# Nanobody substitutions against an Alphaproteobacteria DUF3168 domain-containing protein

Target sequence: MRHAEARAEIETRFAALWVATPVAFENVAFEPPADDSPWVRLAVVSDGAELASIGGPPRRHRCHGHVSLEISVPAGSGSRAAHDLADQALDLFAGWPVSELIFLAGAPEPARQSGQAYRVAVTVPFRHDDLR

Starting nanobody, numbered sequentially along its chain: EVQLQASGGGFVQPGGSLRLSCAASGSISGIFAMGWFRQAPGKEREFVSAIVVDGDDTSYYADSVKGRFTISRDNSKNTVYLQMNSLRAEDTATYYCAPKILTGNGLYKWYWGQGTQVTVSS

Predicted starting complex, target first:
């Protein structure tokens, strides 16, 4: 599985299955909802690769990455909504079908406030092997 | 604007089959996926199935319907179907079809259409 295929699978499946809020992806101009309703932004981050075989070609390049899902809710609205959305995101990735794309246990990061938003990021590590 | 028409609901006995259709009319620009959702009285709306129409028709199913329901589309008519087999009493709900559209402010969002009633009863 190539880097572009892994990114496409992650973005496509998340976009199709995520119901709870609107979603933004990388390198797309966007504005937060005008009514301050919750929303999320998904990014796919590459964390490097190593050779996992001897000989070849083909060689096994073991690629590591993580999904970063940034959850935004209105500042001053409490913490429950953001953490409920984080749990829904973790469930989506935990339910990912067995494939060449392997997800590991994800977790929320400490919440932060940014302007008029309370934000929680969910990080879900993954790996995939590229035979080239 | 995309206009959606869901149809094919009705009464059916347990173990029976129904086929729902959802036709999009007007402008279909920016449709990423078409989805089926359902809501029983007193319950929240739940995901049933979706098909990615901006691509290779990759399809997704809720665990409760896998193996019994099949989503498909007719490219020539911009119509999405939900074939529902081996129906059970717990499948009784109002079924909604919805597009997922990239909005003008750069967010992907589901838009809810009108529902069709499915009742599974002996």
């Amino acid at each position: 599985m190539r880097h572009a295929e892994a990114r496409a699978e992650i973005e496509t499946r998340f976009a199709a299955l995520w119901v709870a809020t609107p979603v933004a992806f990388e390198n797309v101009a966007f504005e937060p909802p005008a009514d301050d309703s919750p929303w999320v932004r998904l990014a796919v981050v590459s964390d490097g690769a190593e050779l996992a075989s001897i000989g070849g070609p083909p060689r096994r390049h073991r690629c590591h990455g993580h999904v970063s899902l940034e959850i935004s809710v209105p500042a001053g609205s409490g913490s429950r909504a953001a953490h409920d959305l984080a749990d829904q995101a973790l469930d989506l990735f935990a339910g990912w079908p067995v494939s060449e794309l392997i997800f590991l246990a994800g977790a929320p990061e400490p919440a932060r406030q940014s302007g008029q938003a309370y934000r929680v990021a969910v990080t879900v590590p993954f790996r995939h092997d590229d035979l080239r | 604007e995309v206009q959606l028409q869901a149809s094919g609901g009705g009464f059916v006995q347990p173990g029976g089959s129904l086929r729902l259709s959802c036709a999009a009319s007007g402008s279909i620009s920016g449709i990423f996926a078409m989805g089926w959702f359902r809501q029983a009285p007193g319950k929240e709306r739940e995901f049933v199935s979706a098909i990615v129409v901006d691509g290779d028709d990759t399809s997704y199913y809720a665990d409760s319907v896998k193996g019994r329901f099949t989503i498909s589309r007719d490219n020539s008519k911009n119509t999405v179907y939900l074939q529902m087999n081996s129906l059970r009493a717990e499948d009784t709900a109002t079924y909604y079809c919805a597009p997922k559209i990239l909005t003008g402010n750069g967010l992907y969002k589901w838009y809810w259409g009108q529902g069709t009633q499915v009742t599974v009863s002996s």

All structures and changes in binding here are computed predictions, with no measurement to confirm them.

## Mutant 1

Problem: What does Phe32Leu + Asn105Ser + Leu107Ile + Tyr108Glu do to the starting nanobody?

Solution: The predicted effect is strongly negative. Originally, CDR1's Phe32 lies against a target helix, while in CDR3, Leu107 meets target Pro22, Ala24, Phe30 and Pro33, and Tyr108 meets target Phe25. The mutant has no reliable pose. Glutamate may suit this nonpolar surface poorly, but its effect is not isolated.

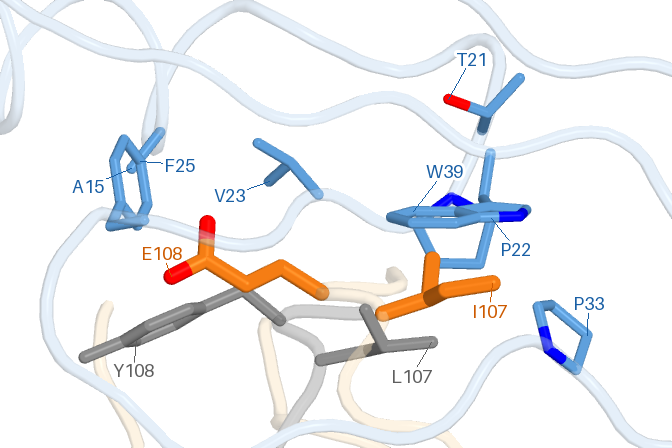
Leu107Ile + Tyr108Glu overlaid on the earlier pose, with old side chains gray, new ones orange, and target residues, including Pro22 and Phe25, blue. The close-ups each come from a single predicted structure, whose polar contacts are dashed; the text counts only contacts that most of the models share.

## Mutant 2

Problem: How does Val53Met + Tyr108Leu compare with the start?

Solution: It is more likely to bind, by the model, and becomes the running best. Leu108 keeps tyrosine's backbone hydrogen bond to target Val23 and its contact with Phe25, and adds target Ala15. Leucine may fit this nonpolar spot better. CDR2 position 53 makes no lasting contact before or after, though it could contribute indirectly.

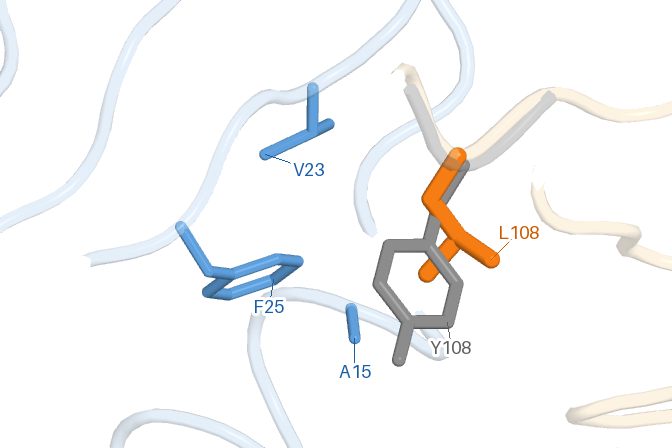
Tyr108Leu beside target Ala15, Val23 and Phe25.

## Mutant 3

Problem: What follows from adding Ala33Ile + Val52Tyr + Leu102Tyr?

Solution: The predicted effect is positive, and all three carry forward. Previously without steady contacts, position 33 in CDR1 now reaches target Ala15 and Ala16, and position 102 in CDR3 reaches target Val28. In CDR2, Tyr52 keeps valine's contact with target Thr12 and adds a hydrogen bond to its backbone. Larger side chains plausibly close gaps, although binder Phe32 loses target Thr12 and Ala15.

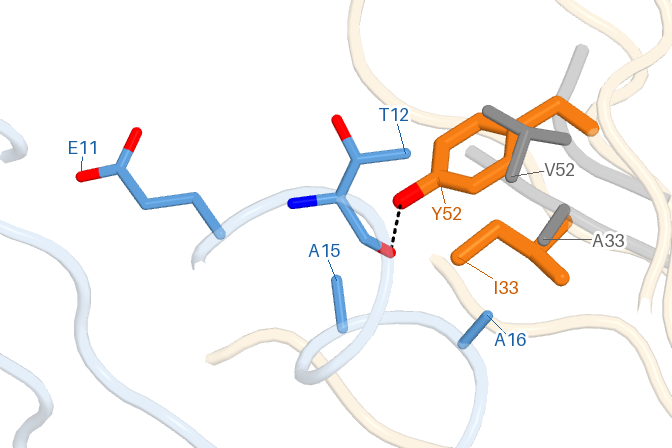
Ala33Ile + Val52Tyr beside target Thr12, Ala15 and Ala16.

## Mutant 4

Problem: How does Ile33Met + Leu107Tyr + Leu108Phe fare?

Solution: By the model, it is far less likely to bind than the running best. Both CDR3 leucines, which lay along the target loop, become aromatic, and no dependable pose emerges. Bulk at 108 is a weak explanation, since the start accommodates tyrosine there.

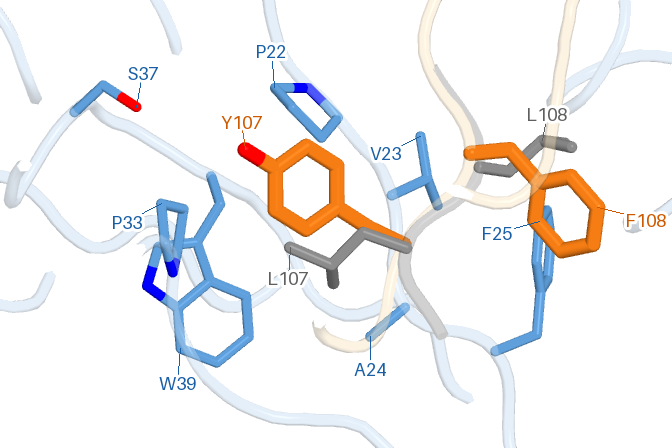
Leu107Tyr + Leu108Phe overlaid on the earlier pose near target Phe25 and Trp39.

## Mutant 5

Problem: What is the effect of Tyr52Trp + Lys100Tyr + Asn105Lys?

Solution: The prediction is sharply negative. Lys100 in CDR3 had donated hydrogen bonds to the target backbone at Ala15 and Trp18, which a rigid tyrosine may not reproduce. With the mutant's placement uncertain, any of the three could be responsible.

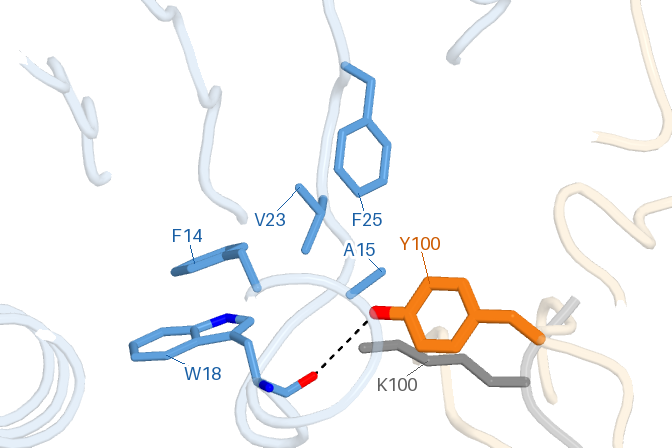
Lys100Tyr beside target Ala15 and Trp18.

## Mutant 6

Problem: What happens with Tyr52Asn + Tyr102Leu + Leu107Ala + Leu108Ile?

Solution: Modelled binding becomes much less likely. No clear pose forms. Shorter side chains at 52, 102 and 107 probably give up packing around target Thr12, Val28 and Phe30, respectively.

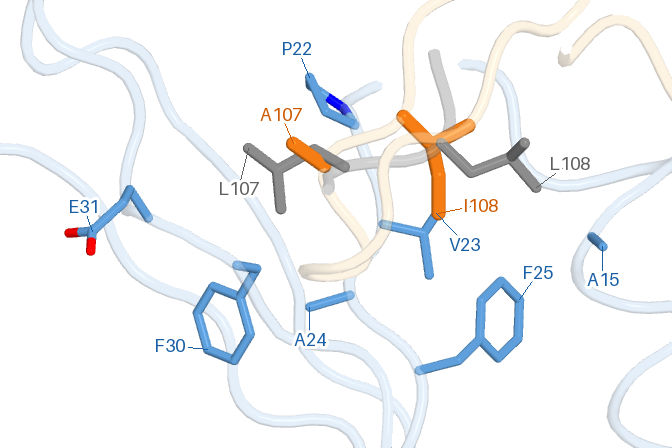
Leu107Ala + Leu108Ile overlaid on the earlier pose near target Phe25 and Phe30.

## Mutant 7

Problem: How does Phe32Glu + Asp56Ser + Thr103Asn + Lys109Gln compare?

Solution: The model finds it more likely to bind, making it the running best. Positions 32, 56 and 103 have no stable contacts before or after, and CDR3's Gln109 rests against target Pro22 as lysine did. Elsewhere, binder Leu107 gains target Val23 and Trp39, while binder Tyr60 loses target Leu17 and binder Leu108 loses target Ala15. These mixed shifts do not clearly explain the gain.

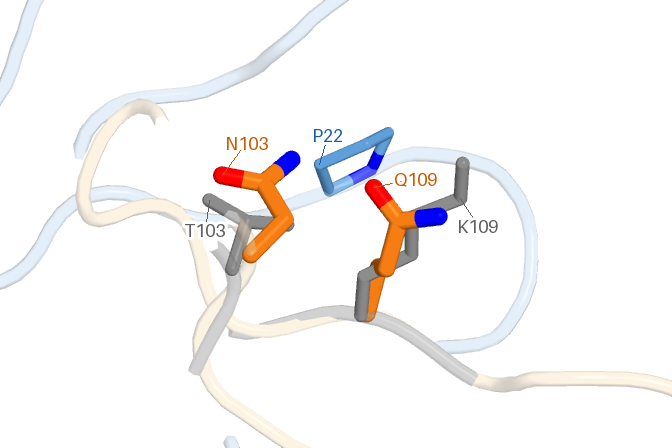
Thr103Asn + Lys109Gln with target Pro22.

## Mutant 8

Problem: What does Lys100Leu + Leu108Phe + Trp110Met do?

Solution: Its predicted effect is strongly negative. The side chains of Lys100 and Trp110 had both hydrogen-bonded to the backbone of target Trp18. Leucine and methionine side chains cannot donate such bonds, which may explain why the mutant cannot be placed reliably.

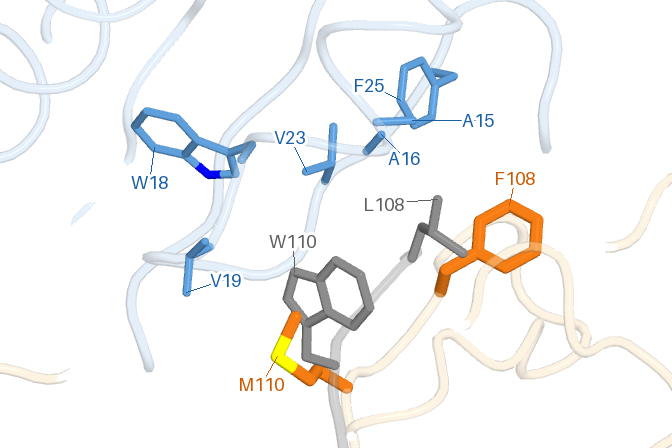
Leu108Phe + Trp110Met overlaid on the earlier pose near target Trp18 and Phe25.

## Mutant 9

Problem: How does Asn105Val + Gly106Asn + Leu107Ser fare?

Solution: It is far less likely to bind, by the model. Its pose is unresolved, but polar serine probably forfeits leucine's hydrophobic packing. Binder Gly106 had skimmed target Val23, Val28, Ala29 and Phe30, where a side chain may not fit.

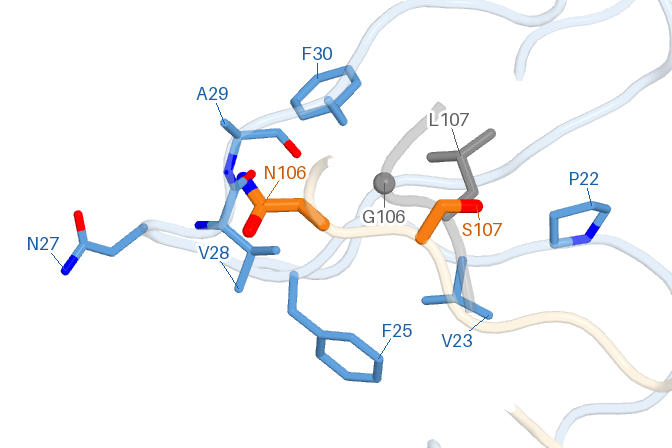
Gly106Asn + Leu107Ser overlaid on the earlier pose near target Val28 and Phe30.

## Mutant 10

Problem: What follows from Tyr52Val + Thr58Ile + Tyr102Leu + Leu107Phe?

Solution: The predicted effect is negative. Leu102 and Phe107 retain their predecessors' contacts. However, Val52 loses the hydrogen bond to target Thr12 and only grazes it, while position 58 loses its faint touch there. The cost may therefore lie in CDR2.

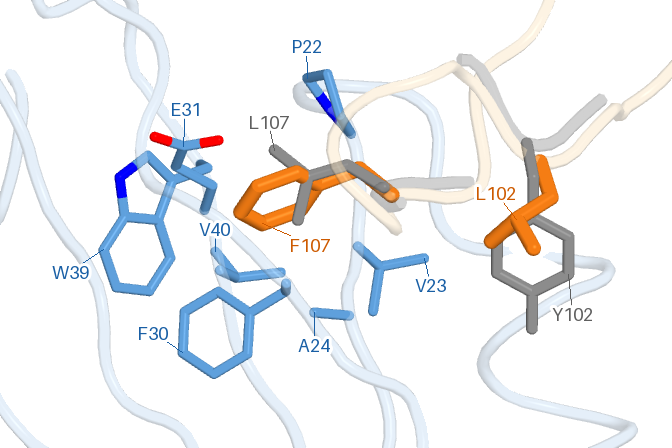
Tyr102Leu + Leu107Phe with target Pro22, Phe30 and Trp39.

## Mutant 11

Problem: What happens with Ala50Tyr + Gly106Glu + Leu107Val?

Solution: The model rates binding much less likely. Ala50 in CDR2 had just brushed target Ala16, and Gly106 the target loop. Enlarging them may cause crowding, though there is no trustworthy pose to check.

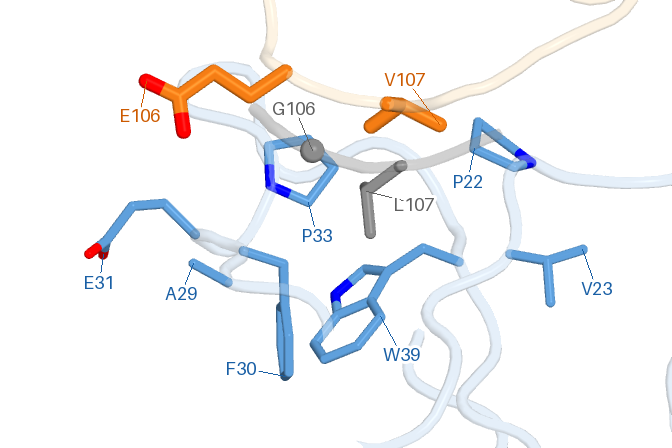
Gly106Glu + Leu107Val overlaid on the earlier pose near target Ala29 and Phe30.

## Mutant 12

Problem: How does Ile33Arg + Tyr52His + Gly106Leu + Leu108Met compare?

Solution: The prediction is heavily negative. Arginine brings charge where isoleucine met nonpolar target Ala15 and Ala16, and CDR3 again loses a flexible glycine. Either could contribute to the lack of a settled pose.

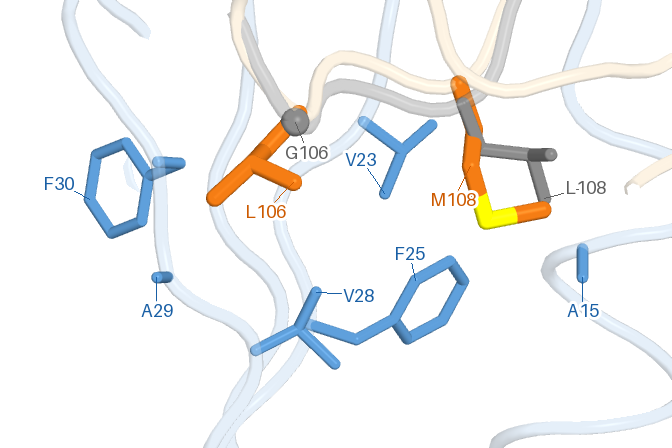
Gly106Leu + Leu108Met overlaid on the earlier pose near target Phe25 and Val28.

## Mutant 13

Problem: What is the effect of Tyr102Arg + Asn105Pro + Leu107Pro?

Solution: Binding is far less likely, by the model. Asn105 had paired its backbone with that of target Glu31. Proline lacks an amide hydrogen and restricts the backbone, so it may distort this stretch, though the mutant's geometry is uncertain.

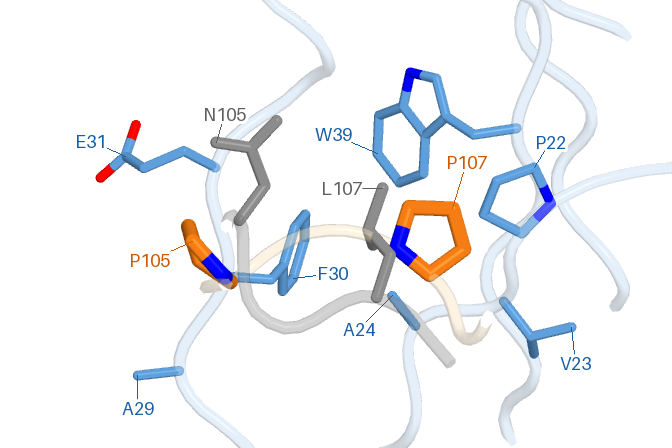
Asn105Pro + Leu107Pro overlaid on the earlier pose near target Phe30 and Glu31.

## Mutant 14

Problem: What does Asn105Asp + Leu107Val + Leu108Arg do?

Solution: The predicted effect is large and negative. No convincing complex emerges. Aspartate may repel target Glu31, and arginine would put charge where leucine lay against target Phe25.

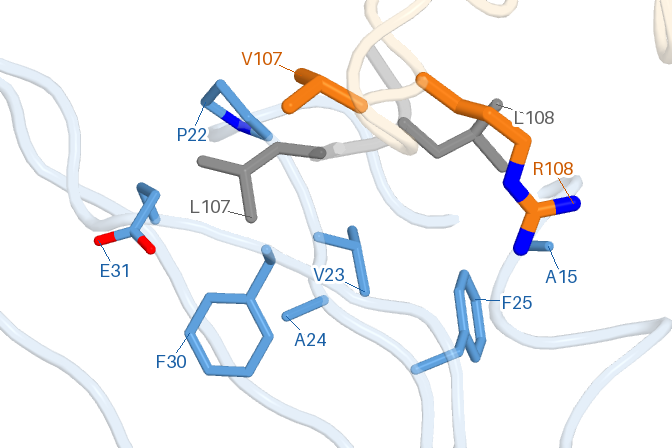
Leu107Val + Leu108Arg overlaid on the earlier pose near target Val23 and Phe25.

## Mutant 15

Problem: How does Asn105Met + Leu107Val fare?

Solution: It is less likely to bind, by the model. Met105 keeps the backbone bond to target Glu31 and also leans against it. Val107 loses target Ala24, Pro33 and Trp39, and binder Leu108 loses target Phe25. Valine seems too short, yet it permits a pose, suggesting that other substitutions deepen the losses in mutants 11 and 14.

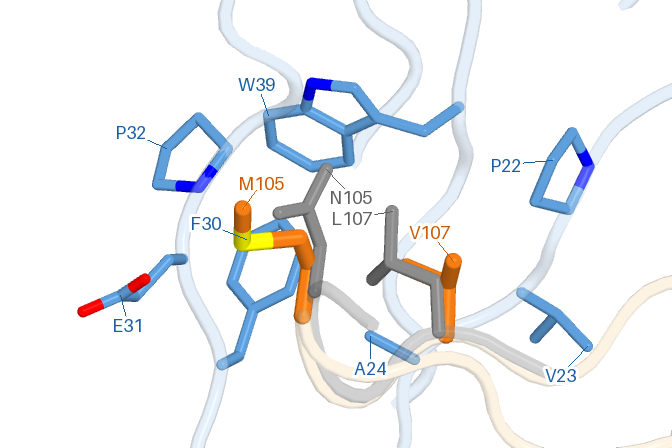
Asn105Met + Leu107Val beside target Phe30, Glu31 and Trp39.

## Mutant 16

Problem: What follows from Tyr52Leu + Gly106Pro + Leu107Ala + Leu108Glu?

Solution: The computed effect is strongly negative. The binder has no well-defined placement, plausibly because CDR3 stiffens while losing the leucines that covered target Phe25 and Phe30.

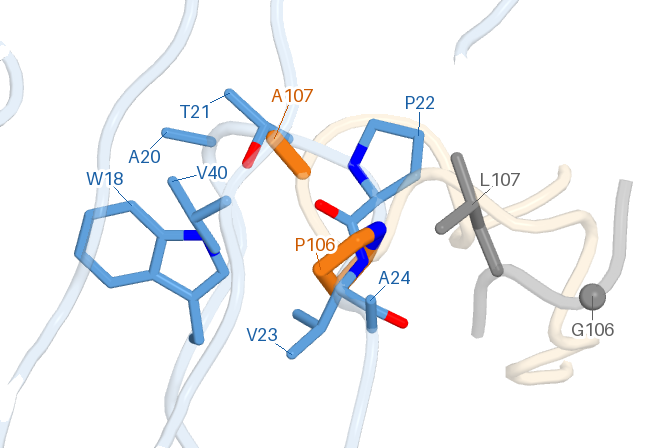
Gly106Pro + Leu107Ala overlaid on the earlier pose near target Pro22 and Val23.

## Mutant 17

Problem: What happens with Tyr52Ile + Tyr102Pro + Leu108Ile + Trp110Ala?

Solution: The model makes it much less likely to bind. Aromatic side chains that met target Thr12, Val28 and Val19 disappear, along with their hydrogen-bond donors. Without a credible pose, these remain only possible causes.

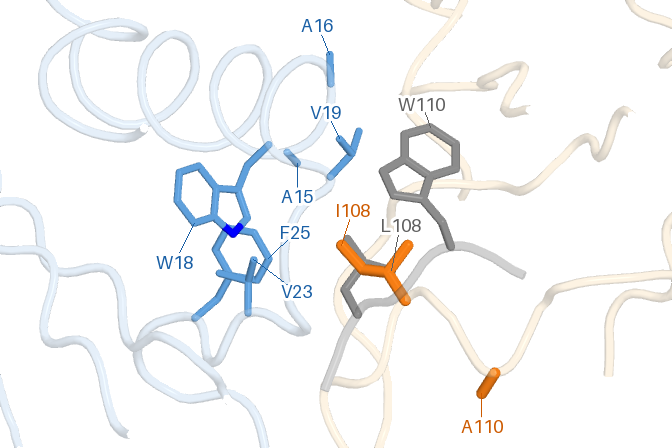
Leu108Ile + Trp110Ala beside target Trp18, Val19 and Phe25.

## What the target wants

The best design is mutant 7, which also carries the substitutions of mutants 2 and 3. By the model, it is far more likely to bind than the start.

Final sequence: EVQLQASGGGFVQPGGSLRLSCAASGSISGIEIMGWFRQAPGKEREFVSAIYMDGSDTSYYADSVKGRFTISRDNSKNTVYLQMNSLRAEDTATYYCAPKIYNGNGLLQWYWGQGTQVTVSS

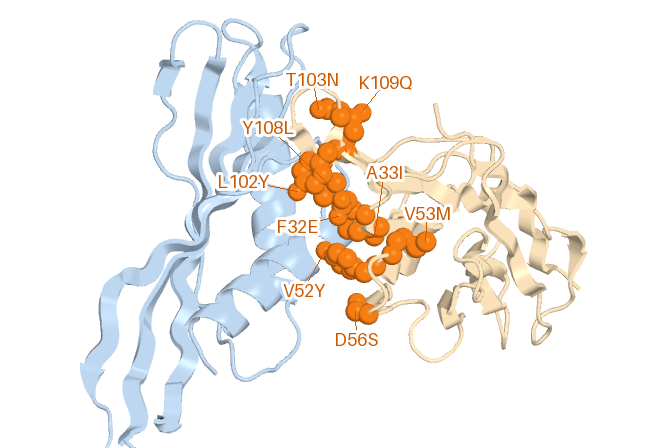
The final complex, with the target pale blue, the binder pale orange and side chains that differ from the start as orange spheres.

Along the target loop, the predictions favor a CDR3 with hydrophobic leucines at 107 and 108, a small Gly106, and Tyr102 against target Val28. The binder's backbone at 105 and 108 bonds to target Glu31 and Val23, while Lys100 and Trp110 supply side-chain donors to the backbone around target Trp18.

On the target helix, they favor nonpolar Ile33 and hydrogen-bonding Tyr52 in the binder. The framework aromatics Phe37, Phe47, Tyr60 and Trp112, never varied here, cover the helix and nearby target Val19.

The predictions disfavor shrinking 107, placing charge at 108, enlarging 106, putting proline in CDR3 and removing hydrogen-bond donors. Because every mutant combines substitutions, each single-position preference remains an inference.